Researcher: An aspartate, last in a run of three, marks this site on an actinomycete ferredoxin.

The target sequence is: MEGEPGVPVAGGAAGEVLAVRVGLVPGVCEGHAQCYVVDPDLFPLDDDGYSGVGPDRPVPPGEEATAELGVSACPVRALQVLP

The starting antibody Fv is: VH: EVQLVESGGGLIQPGGSLRLSCVVSGFTISSRVMSWIRQAPGKGLEWVSVILRAGTTYYADSVKGRFTISRDSSQNTLYLQMNSLRAEDTAVYYCARGGWNILAWGQGTLVTVSS VL: DIQMTQSPSPLSASVGDRVTITCQASQDVYFLLNWYQQKPGKAPKLLIHDANKLQAGVPSRFSGSGSGTDFTFTISSLQPEDIATYYCQQKFDYPYTFGGGTKVEIK

Backbone model:
């Protein structure tokens, strides 16, 4: 069952990988650096050590496993992988 | 322009109390992590206390239970209440913007604890 | 608490010398380490964050390296204005402890 009338099924295009996206869970940010240690470019922090990921951030192709590791490393689950 | 101005230092006897103040300008105090760092005369920097954006506080073991960090957003002022002072608390006390990366420091206020 | 040990202290060098200061943490702090400069009579200034990243406006003769427990701060060619005490600070866990400092003097 396709998700929407008249919309092609995304994700099936050979040779092009849809970007994984990450985002900050609203109201859950405590300045923990665990995801930052995994990949400081994917999971930037501001000068106070609070997440700079924002609500929705694309993950570069080829870094999907690193993004999932960084999300899982957060001890308070402040980050999530977005659909 | 960011400015941090400490006050309230002075000479006090062991067992006494002082409250340090730090008036900040150029930012709203509750929008930043704020710290107290001290330096005994001729000695190195020592981390003392931090207050996070949401108000959570942490303390060095050497001051825990005796010192209290707090802030008043309406006056844009950071405080350090120091009780049961000891000779080893003698230091210049710096108010600092930040904890993770300390980007601005005051000029410091001297606390001398001596009989 | 995480203990931070700096060496040497003090350090005497000539203008133009390469100066190296080391900092050792009592446990793994990854790259979560900052370097501060404190000139005589002044408050400290952040030079390097996250072991090796220069703050904006910091001269390129300053650099940092290392990770885990062993860190190095280098001045590639010492200048007269670099007379200061240099402190490392770990930021892995509270309290964010400082090293004991390294006073750099010109001979």
């Amino acid at each position: 069952m396709e998700g929407e009338p008249g919309v092609p099924v995304a994700g099936g295009a050979a040779g092009e990988v849809l970007a994984v996206r990450v985002g900050l869970v609203p109201g859950v940010c405590e300045g923990h650096a665990q995801c930052y240690v995994v990949d400081p470019d994917l999971f930037p922090l501001d000068d106070d050590g609070y997440s700079g990921v924002g609500p929705d951030r694309p993950v570069p192709p080829g870094e999907e496993a690193t993004a999932e590791l960084g999300v899982s490393a957060c001890p308070v689950r402040a980050l999530q992988v977005l659909p | 322009e960011v400015q941090l101005v400490e006050s309230g230092g002075g000479l006090i006897q062991p067992g006494g109390s002082l409250r340090l103040s730090c008036v900040v300008s150029g930012f709203t105090i509750s929008s930043r992590v704020m710290s107290w760092i001290r330096q005994a005369p001729g000695k190195g920097l020592e981390w003392v206390s931090v207050i996070l954006r949401a108000g959570t506080t942490y303390y060095a073991d050497s001051v825990k239970g005796r010192f209290t960090i707090s802030r008043d957003s309406s006056q844009n002022t950071l405080y350090l209440q120091m009780n049961s002072l000891r000779a080893e608390d003698t230091a210049v006390y710096y108010c600092a913007r930040g904890g993770w990366n300390i980007l601005a420091w005051g000029q410091g206020t001297l606390v001398t604890v001596s009989s | 608490d995480i203990q931070m040990t700096q060496s040497p202290s003090p350090l005497s060098a000539s203008v133009g010398d390469r100066v190296t200061i080391t900092c050792q943490a009592s446990q793994d702090v990854y790259f979560l380490l900052n370097w501060y400069q404190q000139k005589p009579g002044k408050a400290p200034k952040l030079l390097i964050h996250d072991a090796n990243k220069l703050q904006a406006g910091v001269p390129s003769r300053f650099s940092g390296s290392g990770s885990g427990t062993d860190f190095t701060f280098t001045i590639s060619s010492l200048q007269p204005e670099d007379i200061a005490t240099y402190y490392c600070q770990q930021k892995f866990d509270y309290p964010y402890t400082f090293g004991g400092g390294t006073k750099v003097e010109i001979k």

Numbering is sequential along each chain. How do they meet?

Modeller: Every structure, gain, loss and tie here is computed rather than measured. That aspartate, target Asp48, touches heavy Val33, Arg53 and Trp100, while the light chain covers the helix bearing target Tyr36 and Val37. Each candidate derives from the template, the best design so far.

Researcher: How do you rate heavy Val33 to Gly with light Phe31 to Gly?

Modeller: Harmful to predicted binding. In the template, the valine rests against target Asp48 and Tyr50, its backbone hydrogen-bonding to the aspartate, and the phenylalanine covers target Tyr36, Val37 and Pro40. The candidate has no reliable pose, but glycines would remove that side-chain packing.

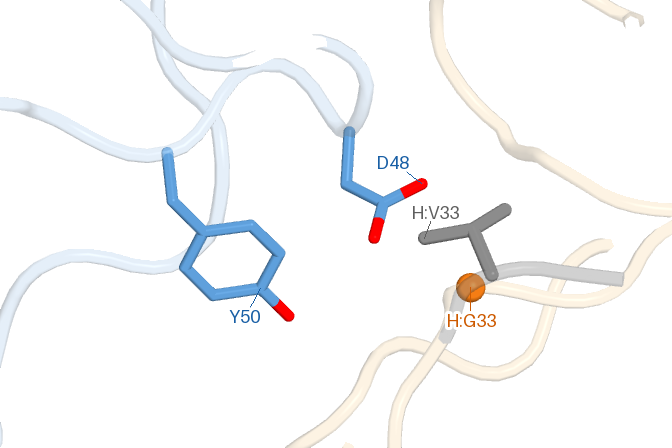
Heavy Val33 to Gly, old side chain gray and new residue orange, with target Asp48 and Tyr50 in blue. Here and below, any dashes link polar atoms that lie close in one sampled model; the discussion ignores those that don't recur across predictions.

Researcher: Gain, loss or neutral: heavy Arg53 to Phe, Asn101 to Lys and Leu103 to Tyr?

Modeller: A predicted loss, with no dependable placement. The original arginine forms salt bridges with target Asp46 and Asp48, which phenylalanine cannot do. Both other positions normally touch target Asp47, so the blame may be shared.

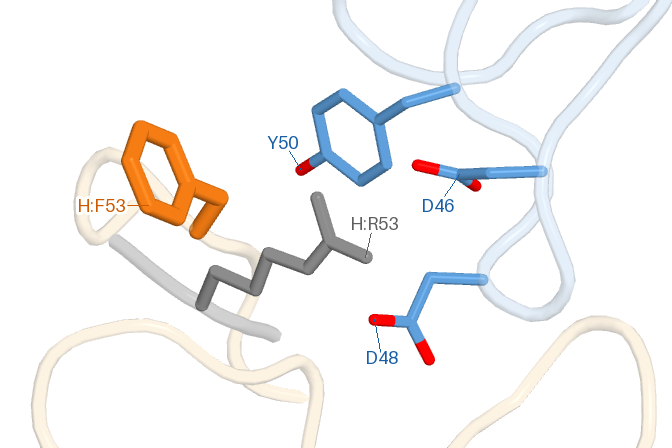
Heavy Arg53 to Phe, with target Asp46, Asp48 and Tyr50.

Researcher: After heavy Arg53 to Pro, heavy Asn101 to Tyr and light Phe31 to Asn, does binding go down?

Modeller: Yes, it is predicted to fall. The new contacts are uncertain. Proline lacks arginine's charge, tyrosine may not reproduce asparagine's hydrogen bond to target Asp47, and the light chain gives up a ring against the helix.

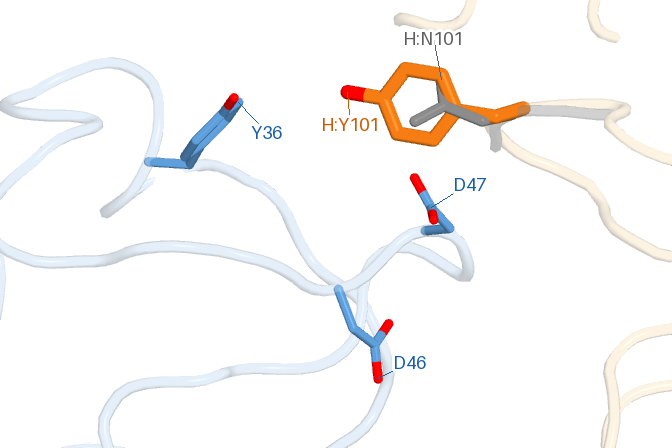
Heavy Asn101 to Tyr, overlaid on the template's pose, with target Tyr36, Asp46 and Asp47.

Researcher: How would you rate heavy Arg53 to Ser with light Phe31 to Leu?

Modeller: Harmful, by prediction, and the pose is unresolved. Serine cannot pair charges with the target's aspartates, and leucine, though hydrophobic, offers the helix less surface than phenylalanine. Either could matter.

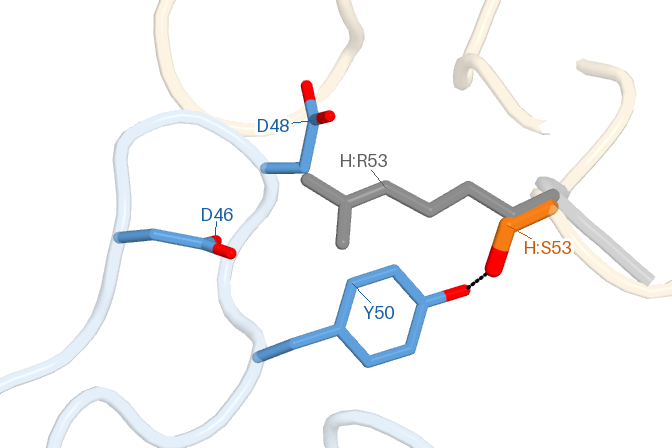
Heavy Arg53 to Ser, with target Asp46, Asp48 and Tyr50.

Researcher: Is heavy Gly98 to Glu with light Tyr30 to Gln a gain, a loss or neutral?

Modeller: A computed loss, without a trustworthy pose. The glycine grazes target Asp48, so glutamate might bring crowding and charge repulsion there. The tyrosine ring that lies against target Val37 also goes.

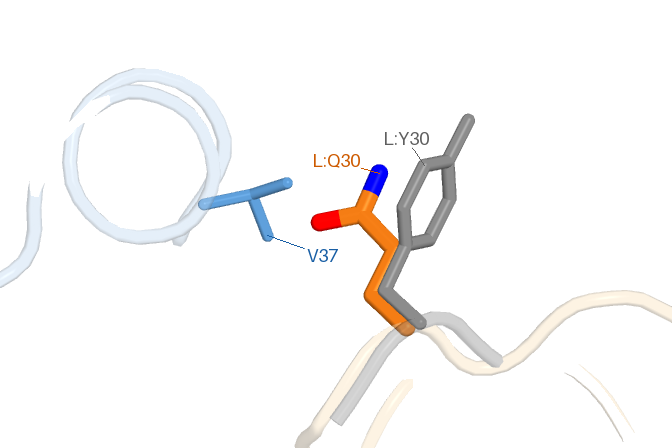
Light Tyr30 to Gln, overlaid on the template's pose, with target Val37.

Researcher: Does binding drop after heavy Arg53 to Lys and light Phe31 to Arg?

Modeller: Yes, modelled binding drops, and no clear arrangement emerges. Lysine keeps the charge but lacks arginine's forked tip for engaging target Asp46 and Asp48. The light replacement puts a charge beside a largely nonpolar patch, however, so lysine cannot be judged alone.

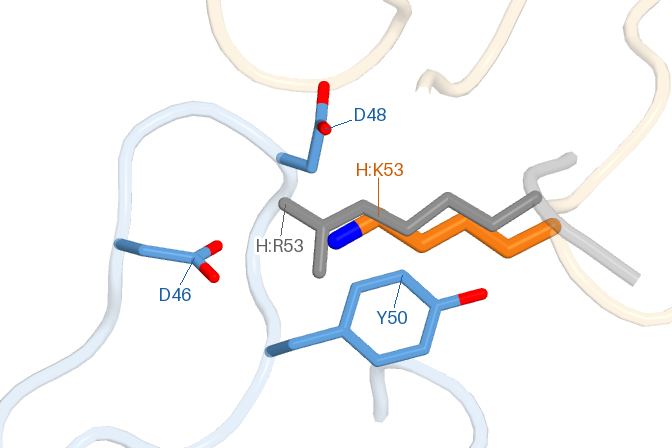
Heavy Arg53 to Lys, with target Asp46, Asp48 and Tyr50.

Researcher: Rate heavy Leu52 to Glu, heavy Leu103 to Tyr and light Tyr30 to His.

Modeller: Neutral for predicted binding, so the template stays. Like their predecessors, glutamate skims target Tyr50, tyrosine meets target Asp47 and histidine meets target Val37. Heavy Arg32 gains packing and a salt bridge with target Asp48, while heavy Asn101 loses packing and a hydrogen bond with target Asp47. These shifts may cancel.

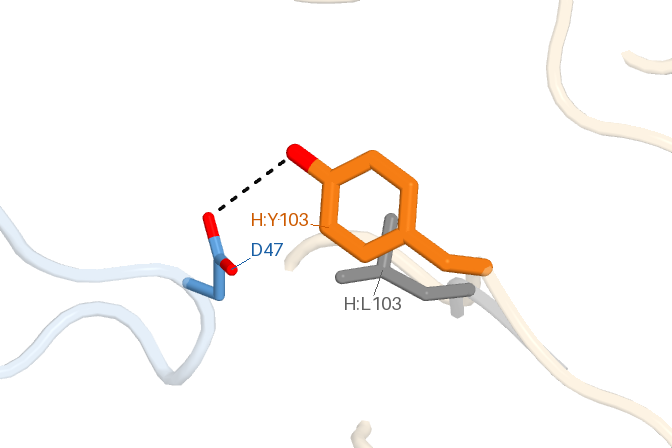
Heavy Leu103 to Tyr, with target Asp47.

Researcher: How would you label heavy Val33 to Lys, heavy Trp100 to Ala and light Leu32 to Tyr?

Modeller: A predicted loss, with no credible pose. The tryptophan lies between helix and loop, touching target Ala33, Tyr36, Leu45 and Asp47 through Gly49. Alanine probably leaves a hollow, while the other, larger replacements may crowd their neighbours.

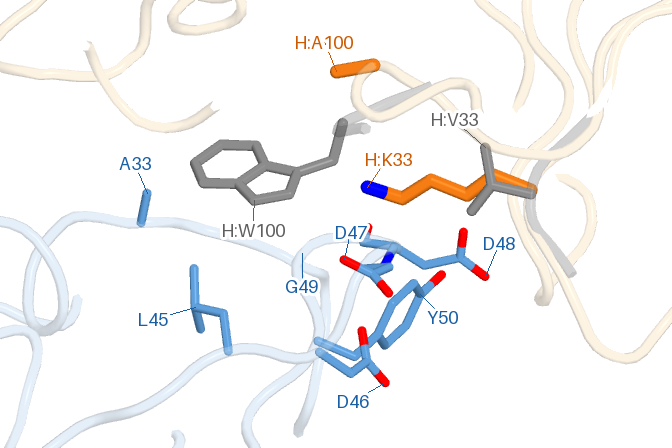
Heavy Trp100 to Ala and Val33 to Lys, overlaid on the template's pose, with target Ala33 and Leu45 through Tyr50.

Researcher: With light Tyr30 to Thr and Leu32 to Lys, does binding go down?

Modeller: No, it is predicted to stay level, and neither is kept. Threonine loses hold of target Val37. Lysine trades leucine's packing against target Tyr36 and Val37 for a hydrogen bond to the backbone of target His32. That may compensate, although heavy Trp100 also leaves target Tyr36, and light Phe31 leaves target Pro40.

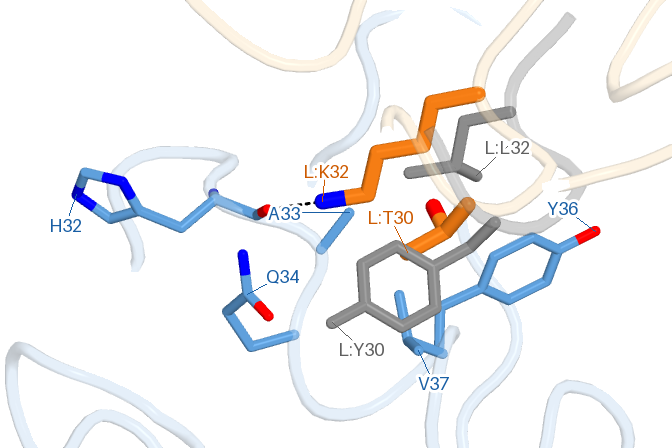
Light Leu32 to Lys and Tyr30 to Thr, with target His32, Tyr36 and Val37.

Researcher: How do you rate heavy Ala54 to Gly, heavy Asn101 to Leu and light Phe92 to Gln?

Modeller: Strongly beneficial to predicted binding, and this becomes the template. Glutamine hydrogen-bonds to target Gln34, which phenylalanine only brushes, so a polar partner may suit that spot. Leucine gives up asparagine's side-chain hydrogen bond to target Asp47 but keeps the backbone bond and packing. Glycine comes just within reach of target Tyr50. No single replacement can take the credit.

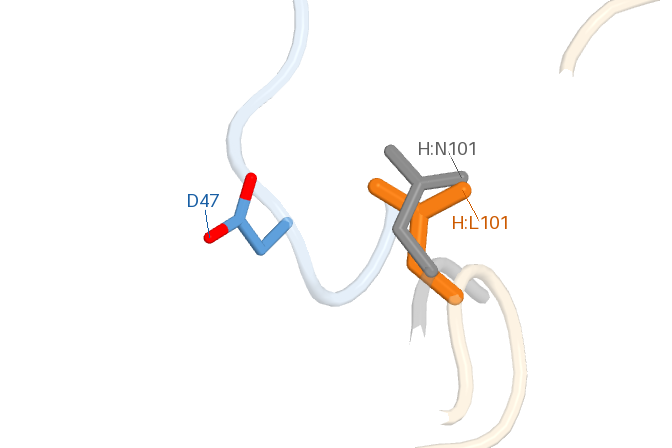
Heavy Asn101 to Leu, with target Asp47.

Researcher: Gain, loss or neutral: heavy Tyr58 to Val with Trp100 to Phe?

Modeller: A predicted gain, and both enter the template. Phenylalanine retains target Ala33, Leu45, Asp48 and Gly49 but releases Tyr36 and Asp47. Valine loses a faint contact with target His32. The smaller ring may fit more easily, but the contacts alone do not explain the gain.

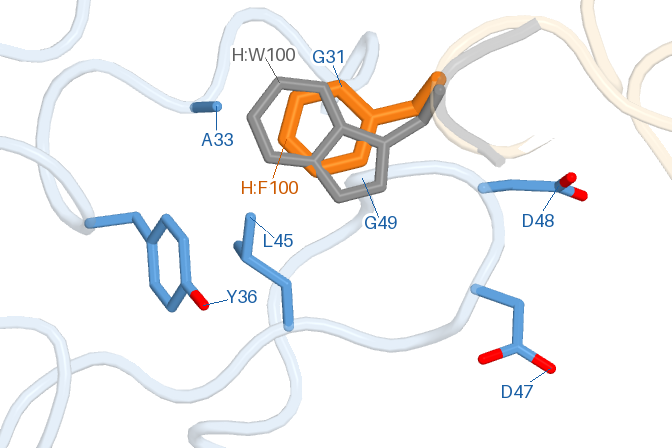
Heavy Trp100 to Phe, with target Ala33, Tyr36, Leu45 and Asp47 through Gly49.

Researcher: Does binding fall after heavy Phe100 to Tyr and light Tyr30 to Phe?

Modeller: No, computed binding holds about level, and the template stands. The heavy ring keeps the same partners, and the light ring still leans on target Val37, suggesting that neither hydroxyl matters much.

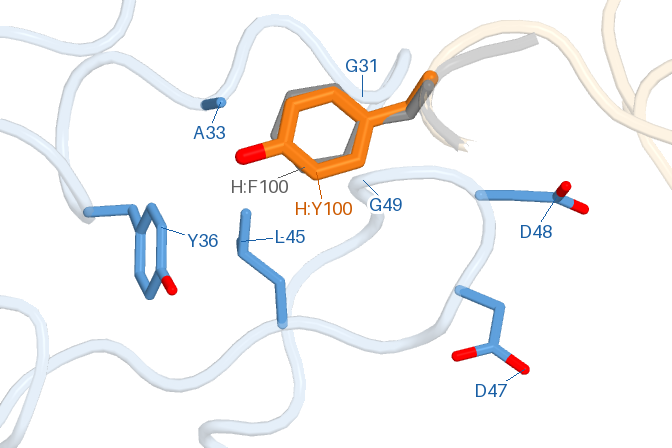
Heavy Phe100 to Tyr, with target Ala33, Leu45, Asp48 and Gly49.

Researcher: Rate heavy Val33 to Tyr with Leu52 to Arg.

Modeller: Very harmful, by prediction. Arginine gains a salt bridge with target Glu30, which leucine only grazes. But tyrosine, while still touching target Tyr50, loses valine's backbone hydrogen bond and packing with target Asp48. Heavy Arg53 also stops packing against that aspartate, and heavy Leu101 loses its backbone bond to target Asp47. The added bulk may displace the acidic loop.

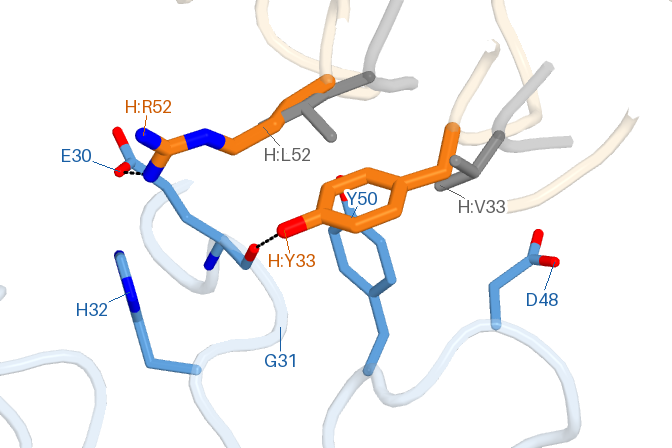
Heavy Val33 to Tyr and Leu52 to Arg, with target Glu30, Asp48 and Tyr50.

Researcher: Which label fits heavy Leu52 to Phe with Gly98 to Ser?

Modeller: A large predicted loss, which the contacts do not explain. Serine adds hydrogen bonds to target Asp48 and the backbone of target Asp47, the new phenylalanine only skims target Tyr50, and light Phe31 picks up target Pro40. Glycine's small size or backbone freedom may matter.

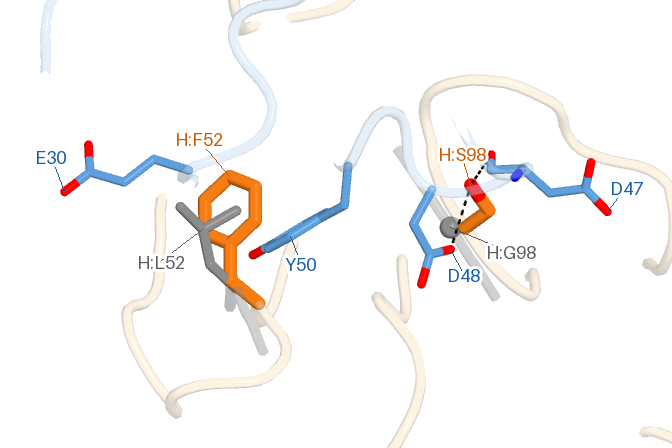
Heavy Gly98 to Ser and Leu52 to Phe, with target Glu30, Asp47, Asp48 and Tyr50.

Researcher: After heavy Arg53 to Leu and Gly98 to Tyr, does binding go down?

Modeller: Yes, predicted binding falls sharply, and the pose is uncertain. Leucine cannot make arginine's salt bridges, and tyrosine probably needs more room than exists beside target Asp48.

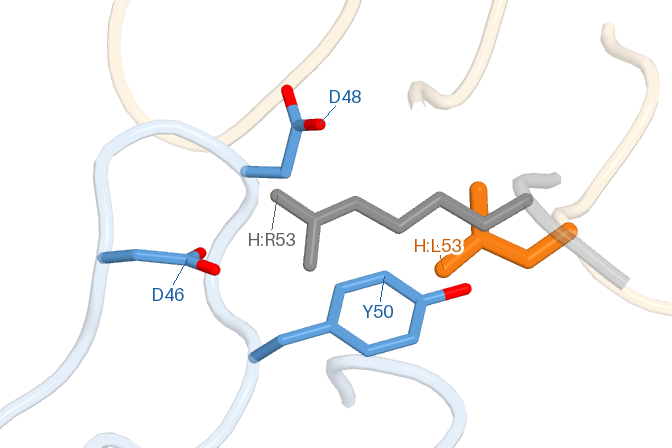
Heavy Arg53 to Leu, overlaid on the template's pose, with target Asp46, Asp48 and Tyr50.

Researcher: How do you rate heavy Val58 to Tyr with Leu101 to Met?

Modeller: Beneficial to predicted binding, and both are kept. The restored tyrosine lightly touches target Glu30 and His32, where valine makes no lasting contact. Methionine lies against target Asp47 without leucine's backbone hydrogen bond. Its flexibility might help, but the replacements cannot be separated.

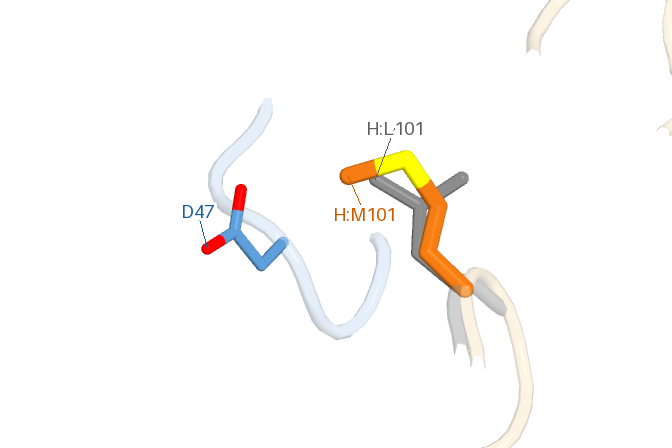
Heavy Leu101 to Met, with target Asp47.

Researcher: Which design is best overall?

Modeller: That candidate, whose sequence is: VH: EVQLVESGGGLIQPGGSLRLSCVVSGFTISSRVMSWIRQAPGKGLEWVSVILRGGTTYYADSVKGRFTISRDSSQNTLYLQMNSLRAEDTAVYYCARGGFMILAWGQGTLVTVSS VL: DIQMTQSPSPLSASVGDRVTITCQASQDVYFLLNWYQQKPGKAPKLLIHDANKLQAGVPSRFSGSGSGTDFTFTISSLQPEDIATYYCQQKQDYPYTFGGGTKVEIK

It carries heavy Ala54 to Gly, Trp100 to Phe and Asn101 to Met, plus light Phe92 to Gln. Its predicted binding is far better than the starting design's, with moderate confidence in the interface.

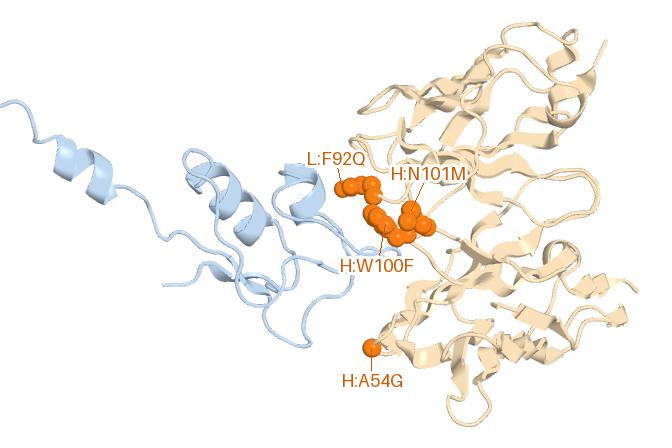
The final complex, target pale blue and binder pale orange, with side chains that differ from the start as orange spheres.

Researcher: What does this target want from a binder?

Modeller: At the target's acidic loop, the predictions favor compact heavy Val33 against Asp48, positive heavy Arg53 bridging Asp46 and Asp48, and nonpolar heavy Met101 and Leu103 against Asp47. Heavy position 100 suits phenylalanine or tyrosine beside target Ala33 and Leu45.

At the helix, they favor aromatic light Phe31 over target Tyr36, Val37 and Pro40, with polar light Asp50 and Gln92 hydrogen-bonding to target Tyr36 and Gln34 respectively. Light positions 30 and 32 tolerate some variety.

Because replacements come in groups, the cautions are inferences: avoid replacing heavy Arg53 or light Phe31, enlarging heavy Gly98, greatly resizing heavy Val33, or removing the ring at heavy position 100.